The target was the bacterial competence protein TfoX, possibly a single domain of it.

Target sequence: MKNLGPKSREWLASVGVHSWDDVARLGVVETYKMVKEAYPEKVTLNMLYGLQAGLLEIPWNELPQDIKDELKRQVEEM

Starting antibody Fv, with VH and VL each numbered sequentially: VH: QVQLVQSGAEVKKPGSSVKVSCKASGGNFNTDLIIWVRQAPGQGLEWMGRIIPGFGITNYAQKFQGRVTITADKSTTTAYMELSSLRSEDTAVYYCARNDLRILLFIAEDWGQGTLVTVSS VL: DIQMTQSPSTLSASVGDRVTITCRASQSISNNLAWYQQKPGKAPKLLIYKASTLESGVPSRFSGSGSGTEFTLTISSLQPDDFATYYCQQYLRSSSTFGQGTKLEIK

This is the structural model for those sequences.
């Protein structure tokens, strides 16, 4: 999985997520929830933003604030 | 409301290139997704590729990889699709389409009027 | 690329009929499916996204269902304005494909 660090890939793999296609099928919010549940003290909102940035193929730190806000809203509805 | 206005029809010879423009207005070009789709006479829709103009990041369908170039000019809110090494099978109406990237969906909400490109010897 | 197969290729029906169009994906796309309507000489029009969500302004006689690899578009009572060609689109990732289309003709 391009654009992810080794720790992020390790955490994703531990919940059965091995590819960007896996992230796309589950959805960003659901993938984040699974990893957050598995590693609640390690996983932050930066993982949520990084997953979306990876699907968009943009740099991790350049995700627009409007998109970050929408992602946070969707996580809070769960 | 978002409007997409495309350049006019073109007649091209085999082996040449065509560049179709798509001017967007009434939206926020930096947060747009611009998609290019073509349709040969009597045929279905064919997805060619897309660009995120705010980042200049593109993806192309495998069929068109190496022949298509999609670009955008943020200062004029215009996207471009260039198809090279034209063949008669490239005769089609070329559409640009757009969605607001902030809804997080890669769909085509707004469509241009289409540009007929005819390739004939 | 994910292949999208529509059936039937052509459907003949009368005003008032209930019609169903099917789209099948070569691999799971979850609910990342859209439906478009196209009339001759016009650009396509978005009808449905997320497999079942109606776009604003689309009549309620249109509905969509399915997930994974099998999807349907249903028109509950066909109107004269509905004679057109219908396309599905998968948008799982940043690249996409359309089905071959279903032409809905007056009987």
């Amino acid at each position: 999985m391009k654009n992810l660090g080794p720790k992020s890939r390790e955490w994703l793999a531990s919940v059965g997520v091995h590819s960007w296609d896996d992230v796309a099928r589950l959805g960003v919010v659901e993938t984040y929830k699974m990893v957050k549940e598995a590693y609640p003290e390690k996983v932050t909102l930066n993982m949520l933003y990084g997953l979306q940035a990876g699907l968009l193929e943009i740099p991790w730190n350049e995700l627009p604030q409007d998109i970050k806000d929408e992602l946070k809203r969707q996580v809070e509805e769960m | 409301q978002v409007q997409l206005v495309q350049s006019g029809a073109e007649v091209k010879k085999p082996g040449s290139s065509v560049k179709v423009s798509c001017k967007a207005s009434g939206g926020n070009f930096n947060t747009d997704l611009i998609i290019w789709v073509r349709q040969a006479p009597g045929q279905g829709l064919e997805w060619m590729g897309r660009i995120i103009p705010g980042f200049g990041i593109t993806n192309y369908a495998q069929k068109f990889q190496g022949r298509v170039t999609i670009t955008a000019d943020k200062s004029t809110t215009t996207a471009y699709m260039e198809l090279s090494s034209l063949r008669s099978e490239d005769t089609a109406v070329y559409y640009c389409a757009r969605n607001d990237l902030r809804i997080l969906l890669f769909i085509a909400e707004d469509w241009g009027q289409g540009t007929l490109v005819t390739v004939s010897s | 690329d994910i292949q999208m197969t529509q059936s039937p290729s052509t459907l003949s029906a009368s005003v008032g009929d209930r019609v169903t169009i099917t789209c099948r994906a070569s691999q799971s796309i979850s609910n990342n499916l859209a439906w478009y309507q196209q009339k001759p000489g016009k650009a396509p029009k978005l009808l449905i996204y997320k497999a079942s969500t109606l776009e604003s302004g689309v009549p309620s006689r249109f509905s969509g269902s399915g997930s994974g690899t099998e999807f349907t578009l249903t028109i509950s009572s066909l109107q004269p304005d509905d004679f057109a060609t219908y396309y599905c689109q998968q948008y799982l990732r940043s690249s996409s494909t359309f089905g071959q289309g279903t032409k809905l003709e007056i009987k």

All structures and binding effects described here were computed, and none was measured.

## Candidate 1

VH Phe106→Tyr altered a CDR-H3 residue that rested against target Leu56. The replacement was predicted to be neutral and was not kept. Tyrosine preserved the contact, although VH Leu104 lost touch with target Ile67. The shared aromatic ring probably did the work, with the hydroxyl adding little.

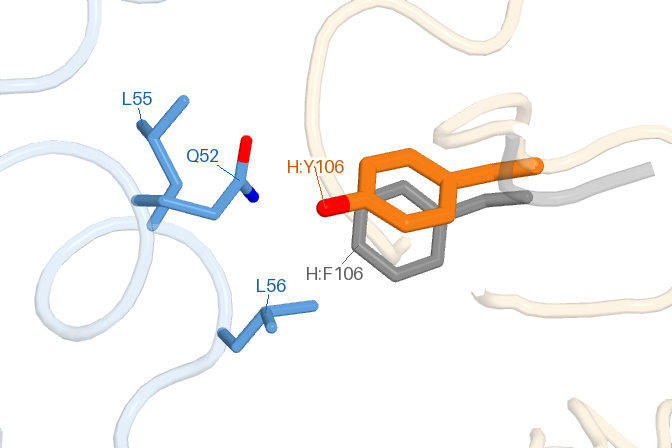
VH Phe106→Tyr with target Gln52, Leu55 and Leu56; close-ups show old side chains in gray, new ones in orange and target residues in blue. Only one of the repeated predictions is pictured each time, with dashes for its possible hydrogen bonds; only those that persist from model to model count as bonds in the text.

## Candidate 2

VL Arg93→Gly removed a CDR-L3 side chain that lay against target Trp20 and Ala24 and formed a salt bridge with Asp21. Predicted binding was much weaker. The complex could not be modelled reliably, but glycine offers neither charge nor side-chain surface, and both may have mattered.

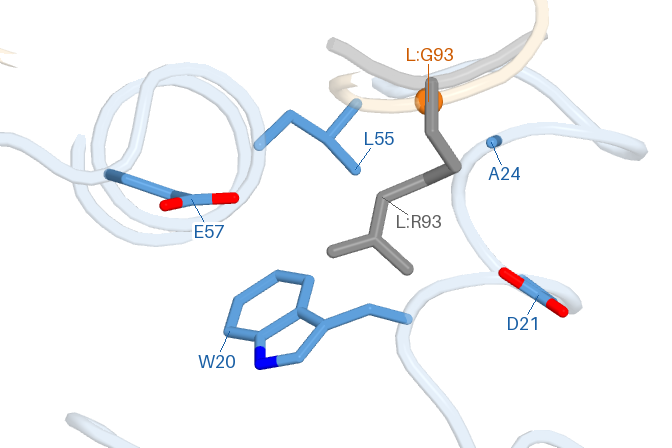
VL Arg93→Gly, overlaid on the earlier pose, with target Trp20, Asp21, Ala24, Leu55 and Glu57.

## Candidate 3

VL Leu92→Val shortened the neighboring CDR-L3 residue, which contacted Ala24 and Arg25 on a target helix. This candidate came out far behind in the prediction. Its placement was uncertain; valine, although nonpolar, may have been too short to reach the helix.

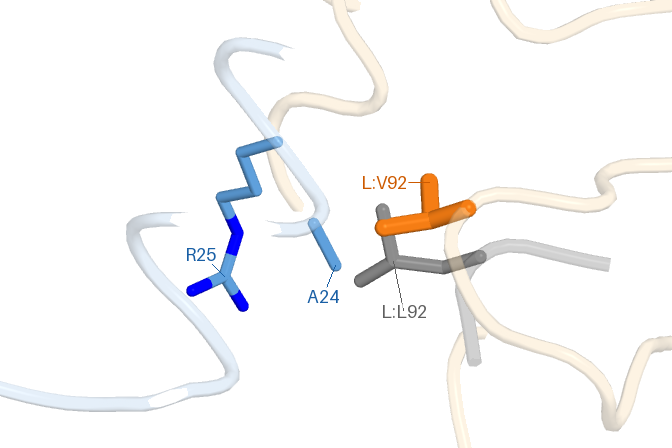
VL Leu92→Val with target Ala24 and Arg25.

## Candidate 4

VL Leu92→Lys introduced a positive charge where leucine met target Ala24 and Arg25. It was predicted to diminish binding sharply. No dependable binding mode emerged. A charged amine would plausibly be unwelcome beside alanine's methyl group and the like charge of Arg25.

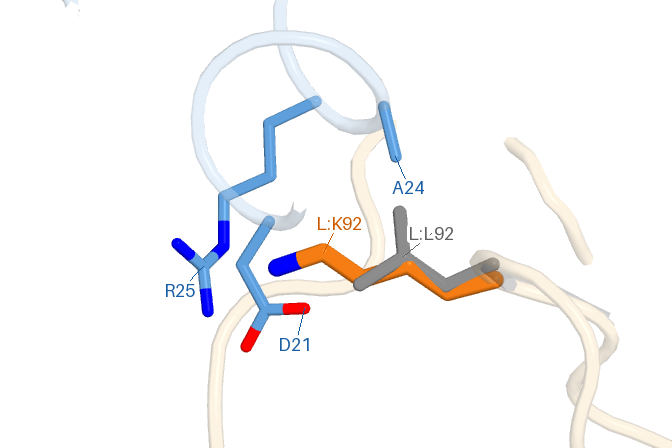
VL Leu92→Lys, overlaid on the earlier pose, with target Asp21, Ala24 and Arg25.

## Candidate 5

VH Arg50→Lys exchanged one basic residue for another in CDR-H2, where arginine only grazed target Leu56 and Glu57. Predicted binding was essentially unchanged, and arginine stayed. Lysine made no persistent target contact, suggesting that those marginal contacts were dispensable, at least with the charge retained.

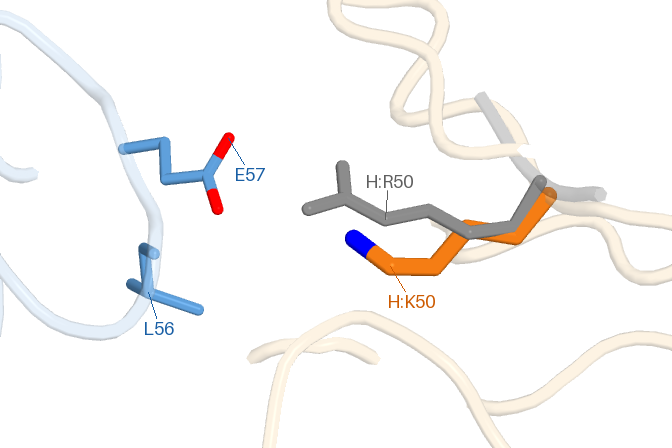
VH Arg50→Lys with target Leu56 and Glu57.

## Candidate 6

VL Leu92→Gly deleted the side chain covering target Ala24 and Arg25. The replacement was predicted to be strongly deleterious. The binder's position was left unresolved. Lost nonpolar contact was a likely cause, perhaps compounded by a more flexible loop.

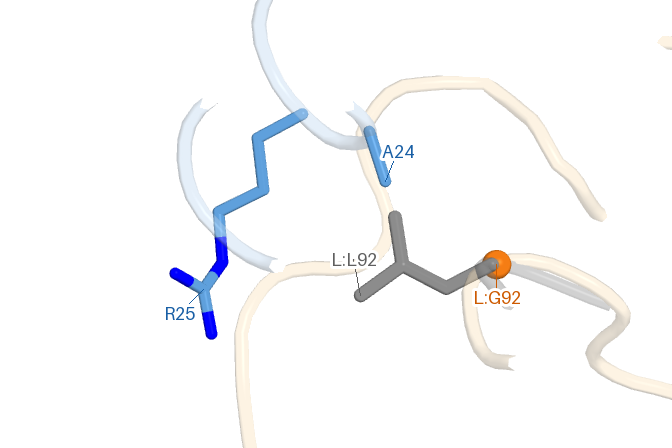
VL Leu92→Gly, overlaid on the earlier pose, with target Ala24 and Arg25.

## Candidate 7

VL Leu92→Arg placed a long basic side chain at leucine's contact with target Ala24 and Arg25. The prediction put it far behind the running best, again without a trustworthy pose. As with lysine, length apparently could not substitute for a nonpolar tip, and Arg25 may have repelled the charge.

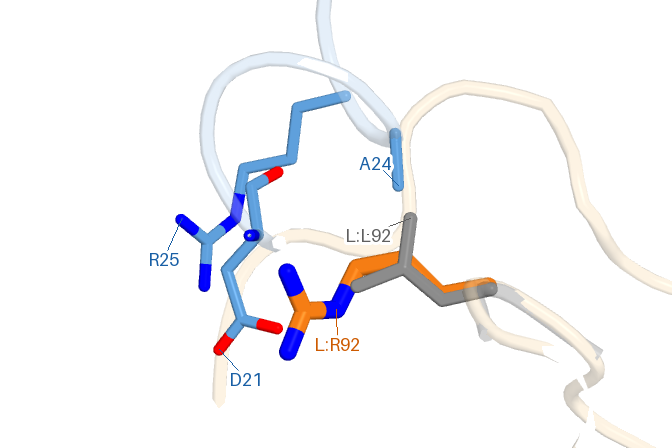
VL Leu92→Arg, overlaid on the earlier pose, with target Asp21, Ala24 and Arg25.

## Candidate 8

VL Arg93→Trp substituted a large aromatic group for the arginine that touched target Trp20 and Ala24 and paired with Asp21. Predicted binding was weaker. Tryptophan contacted Trp20, Ala24 and Leu55 and hydrogen-bonded to the Trp20 backbone. However, the salt bridge disappeared, as did the hydrogen bond from VH Asn59 to target Glu57. Bulk seemingly made up for part of what glycine lacked, but not for the charge.

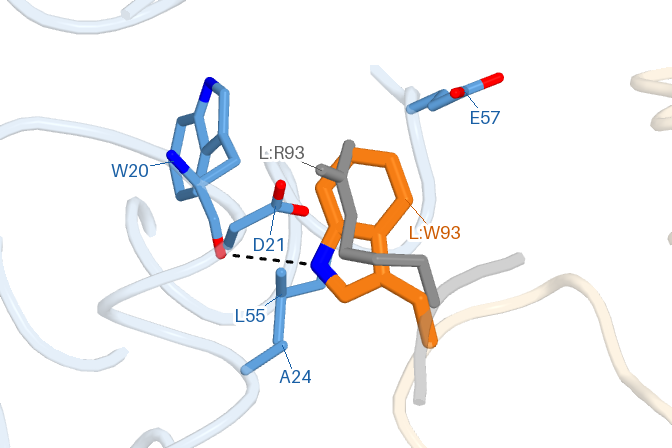
VL Arg93→Trp with target Trp20, Asp21, Ala24, Leu55 and Glu57.

## Candidate 9

VH Ile52→Met lengthened a CDR-H2 residue that only brushed target Leu56. The candidate came out level in the prediction and was not retained. Methionine settled more fully against Leu56, but VH Leu101 and Phe106 already contacted that residue, so further coverage may have offered little.

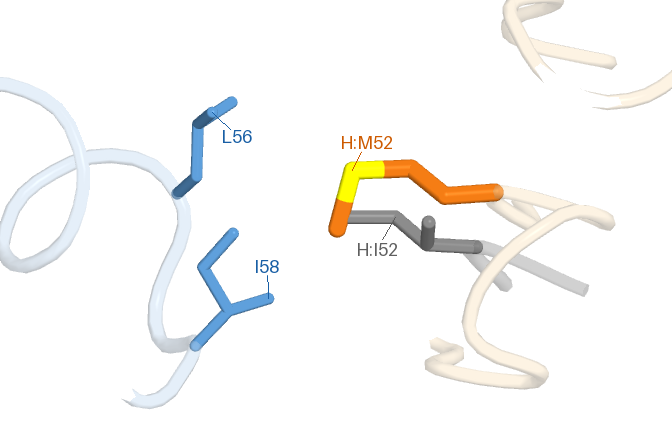
VH Ile52→Met with target Leu56 and Ile58.

## Candidate 10

VL Leu92→Phe enlarged the nonpolar residue facing target Ala24 and Arg25. It was predicted to diminish binding, though less severely than the earlier replacements here. The ring kept both contacts and reached Asp21. Elsewhere, hydrogen bonds from VH Asn59 to target Glu57 and from VL Gln27 to target Arg25 were lost, along with VH Leu104's contact with target Ile67. The chemistry probably suited the site, while the larger shape disturbed the overall fit.

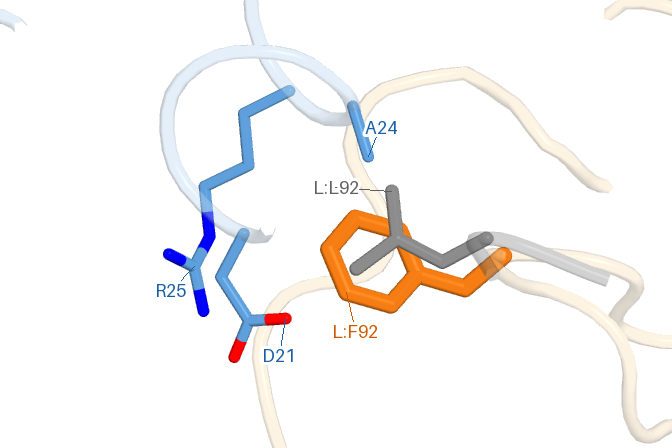
VL Leu92→Phe with target Asp21, Ala24 and Arg25.

## Candidate 11

VH Arg50→Asp reversed the charge of the residue lightly touching target Leu56 and Glu57. This was predicted to be deleterious. Aspartate made no lasting target contact, and VH Asn59 lost its hydrogen bond to Glu57. Since lysine had been tolerated, repulsion from Glu57 was a plausible explanation.

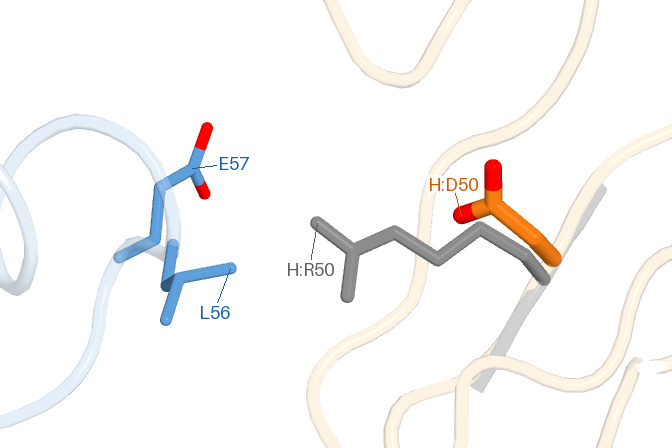
VH Arg50→Asp with target Leu56 and Glu57.

## Candidate 12

VH Ile57→Lys put a basic residue in CDR-H2 where isoleucine leaned on the target loop residues Glu57 and Ile58. Predicted binding was stronger, and this candidate became the running best. Lysine stayed against target Glu57 and formed a salt bridge with it. That pairing apparently outweighed the loss of its Ile58 contact and of VH Leu101's contact with target Leu56.

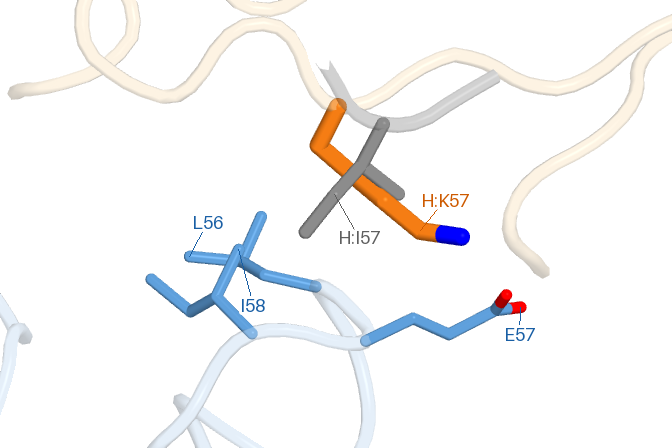
VH Ile57→Lys with target Leu56, Glu57 and Ile58.

## Candidate 13

VL Arg93→Ile, made with VH Lys57 in place, replaced the partner of target Trp20, Asp21 and Ala24 with a branched hydrocarbon. The candidate fell far behind in the prediction. Isoleucine held no stable target contact, and VL Gln27 no longer hydrogen-bonded to target Arg25. Together with glycine and tryptophan, this suggested a need for both reach and positive charge.

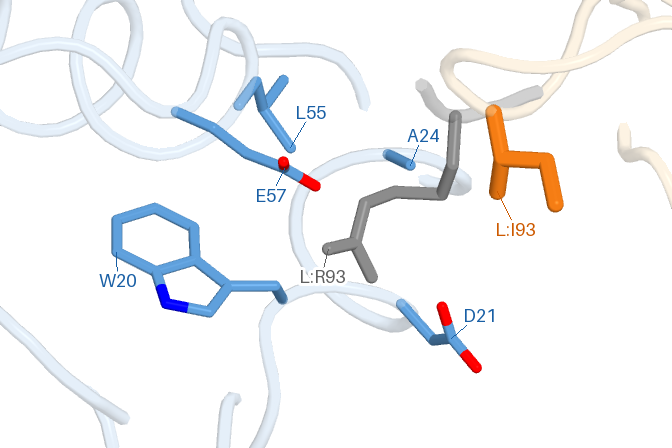
VL Arg93→Ile with target Trp20, Asp21, Ala24, Leu55 and Glu57.

## Candidate 14

VL Leu92→Thr brought a small polar residue to the contact with target Ala24 and Arg25. Predicted binding was much weaker, and the modelled arrangement was unreliable. Threonine presumably shared valine's short reach while offering even less nonpolar surface.

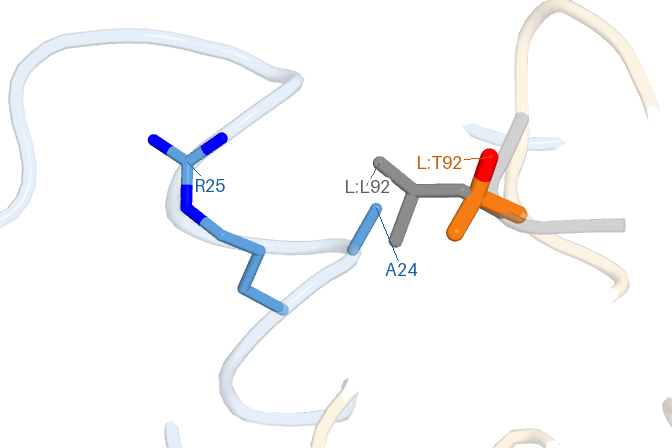
VL Leu92→Thr with target Ala24 and Arg25.

## Candidate 15

VH Gly54→Arg added a side chain at a CDR-H2 position that had no consistent target contact. It was predicted to boost binding and joined VH Lys57 in the running best. Arginine lay against target Pro64 and formed a salt bridge with Asp66. Meanwhile, VH Arg102 gave up its own salt bridge to Asp66, and VH Phe55 lost contact with target Glu62. The gain may have come from new surface against Pro64 and a better-placed partner for Asp66.

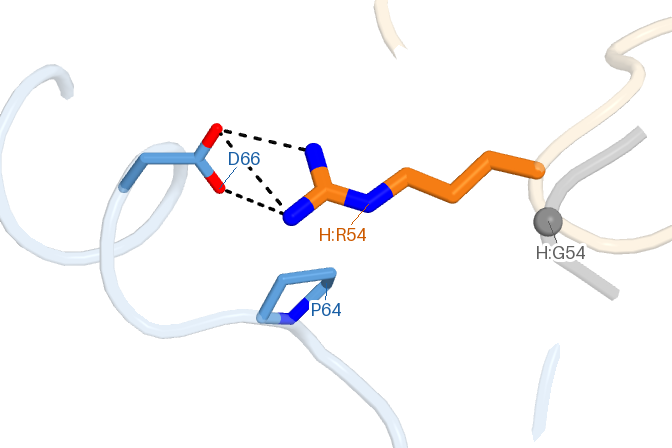
VH Gly54→Arg with target Pro64 and Asp66.

## Candidate 16

VH Arg102→Leu + VH Ile103→Thr + VL Ser30→Gly changed CDR-H3 and CDR-L1 together. VH Arg102 still touched target Asp66, whereas VH Ile103 had no regular target contact. VL Ser30 rested on target Arg25 and hydrogen-bonded to its backbone. The combination was predicted to be beneficial, and all three replacements were kept.

VH Leu102 contacted target Asp66 and Ile67, while VH Thr103 remained unengaged. VL Gly30 only skimmed target Arg25, but VL Asn32 gained a hydrogen bond to the backbone of target Ala24. Leucine may have suited Ile67 once VH Arg54 was paired with Asp66, and glycine may have let CDR-L1 resettle. None was tested alone, so their contributions could not be separated.

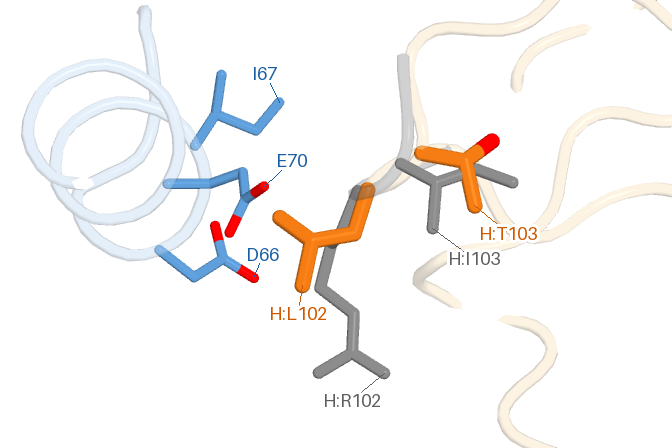
VH Arg102→Leu + VH Ile103→Thr with target Asp66, Ile67 and Glu70.

## Final design

Candidate 16 was the best overall, with a confidently modelled interface and much stronger predicted binding than the starting design. It carried VH Gly54→Arg + VH Ile57→Lys + VH Arg102→Leu + VH Ile103→Thr + VL Ser30→Gly.

Final sequence: VH: QVQLVQSGAEVKKPGSSVKVSCKASGGNFNTDLIIWVRQAPGQGLEWMGRIIPRFGKTNYAQKFQGRVTITADKSTTTAYMELSSLRSEDTAVYYCARNDLLTLLFIAEDWGQGTLVTVSS VL: DIQMTQSPSTLSASVGDRVTITCRASQSIGNNLAWYQQKPGKAPKLLIYKASTLESGVPSRFSGSGSGTEFTLTISSLQPDDFATYYCQQYLRSSSTFGQGTKLEIK

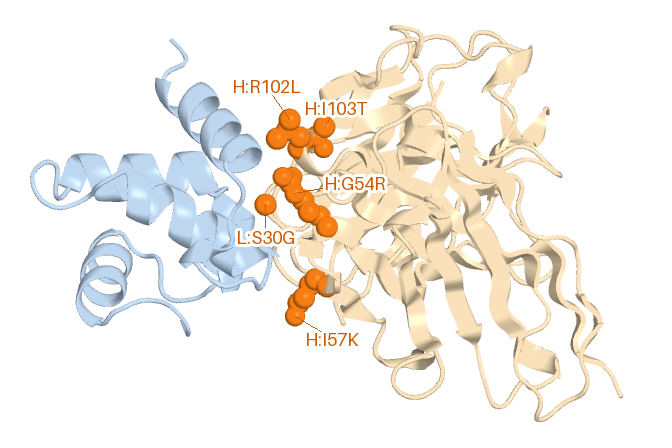
The final complex, with the target in pale blue, the binder in pale orange and side chains differing from the start as orange spheres.

The predictions favored basic side chains facing the target's acidic residues: VH Arg54 at Asp66, VH Lys57 at Glu57, and VL Arg93 at Asp21. In the final model, VL Arg93 also paired with target Glu57 and lay against Trp20 and Ala24. Beside it, VL Leu92 was preferred over every alternative tried against target Ala24 and Arg25.

Nonpolar VH residues covered much of the remaining site: Phe55 met target Ile58 and Pro64, Leu102 met Ile67, Leu104 met Gln52 and Leu71, and Phe106 met Leu56, where tyrosine served equally well. Hydrogen bonds linked VH Asn59 and VL Ser94 to target Glu57, VL Gln27 and Ser28 to target Arg25, and VL Asn32 to target Ala24.

The predictions disfavored smaller, polar, basic or bulkier residues at VL 92, uncharged residues at VL 93, and an acidic residue at VH 50, where either arginine or lysine was tolerated.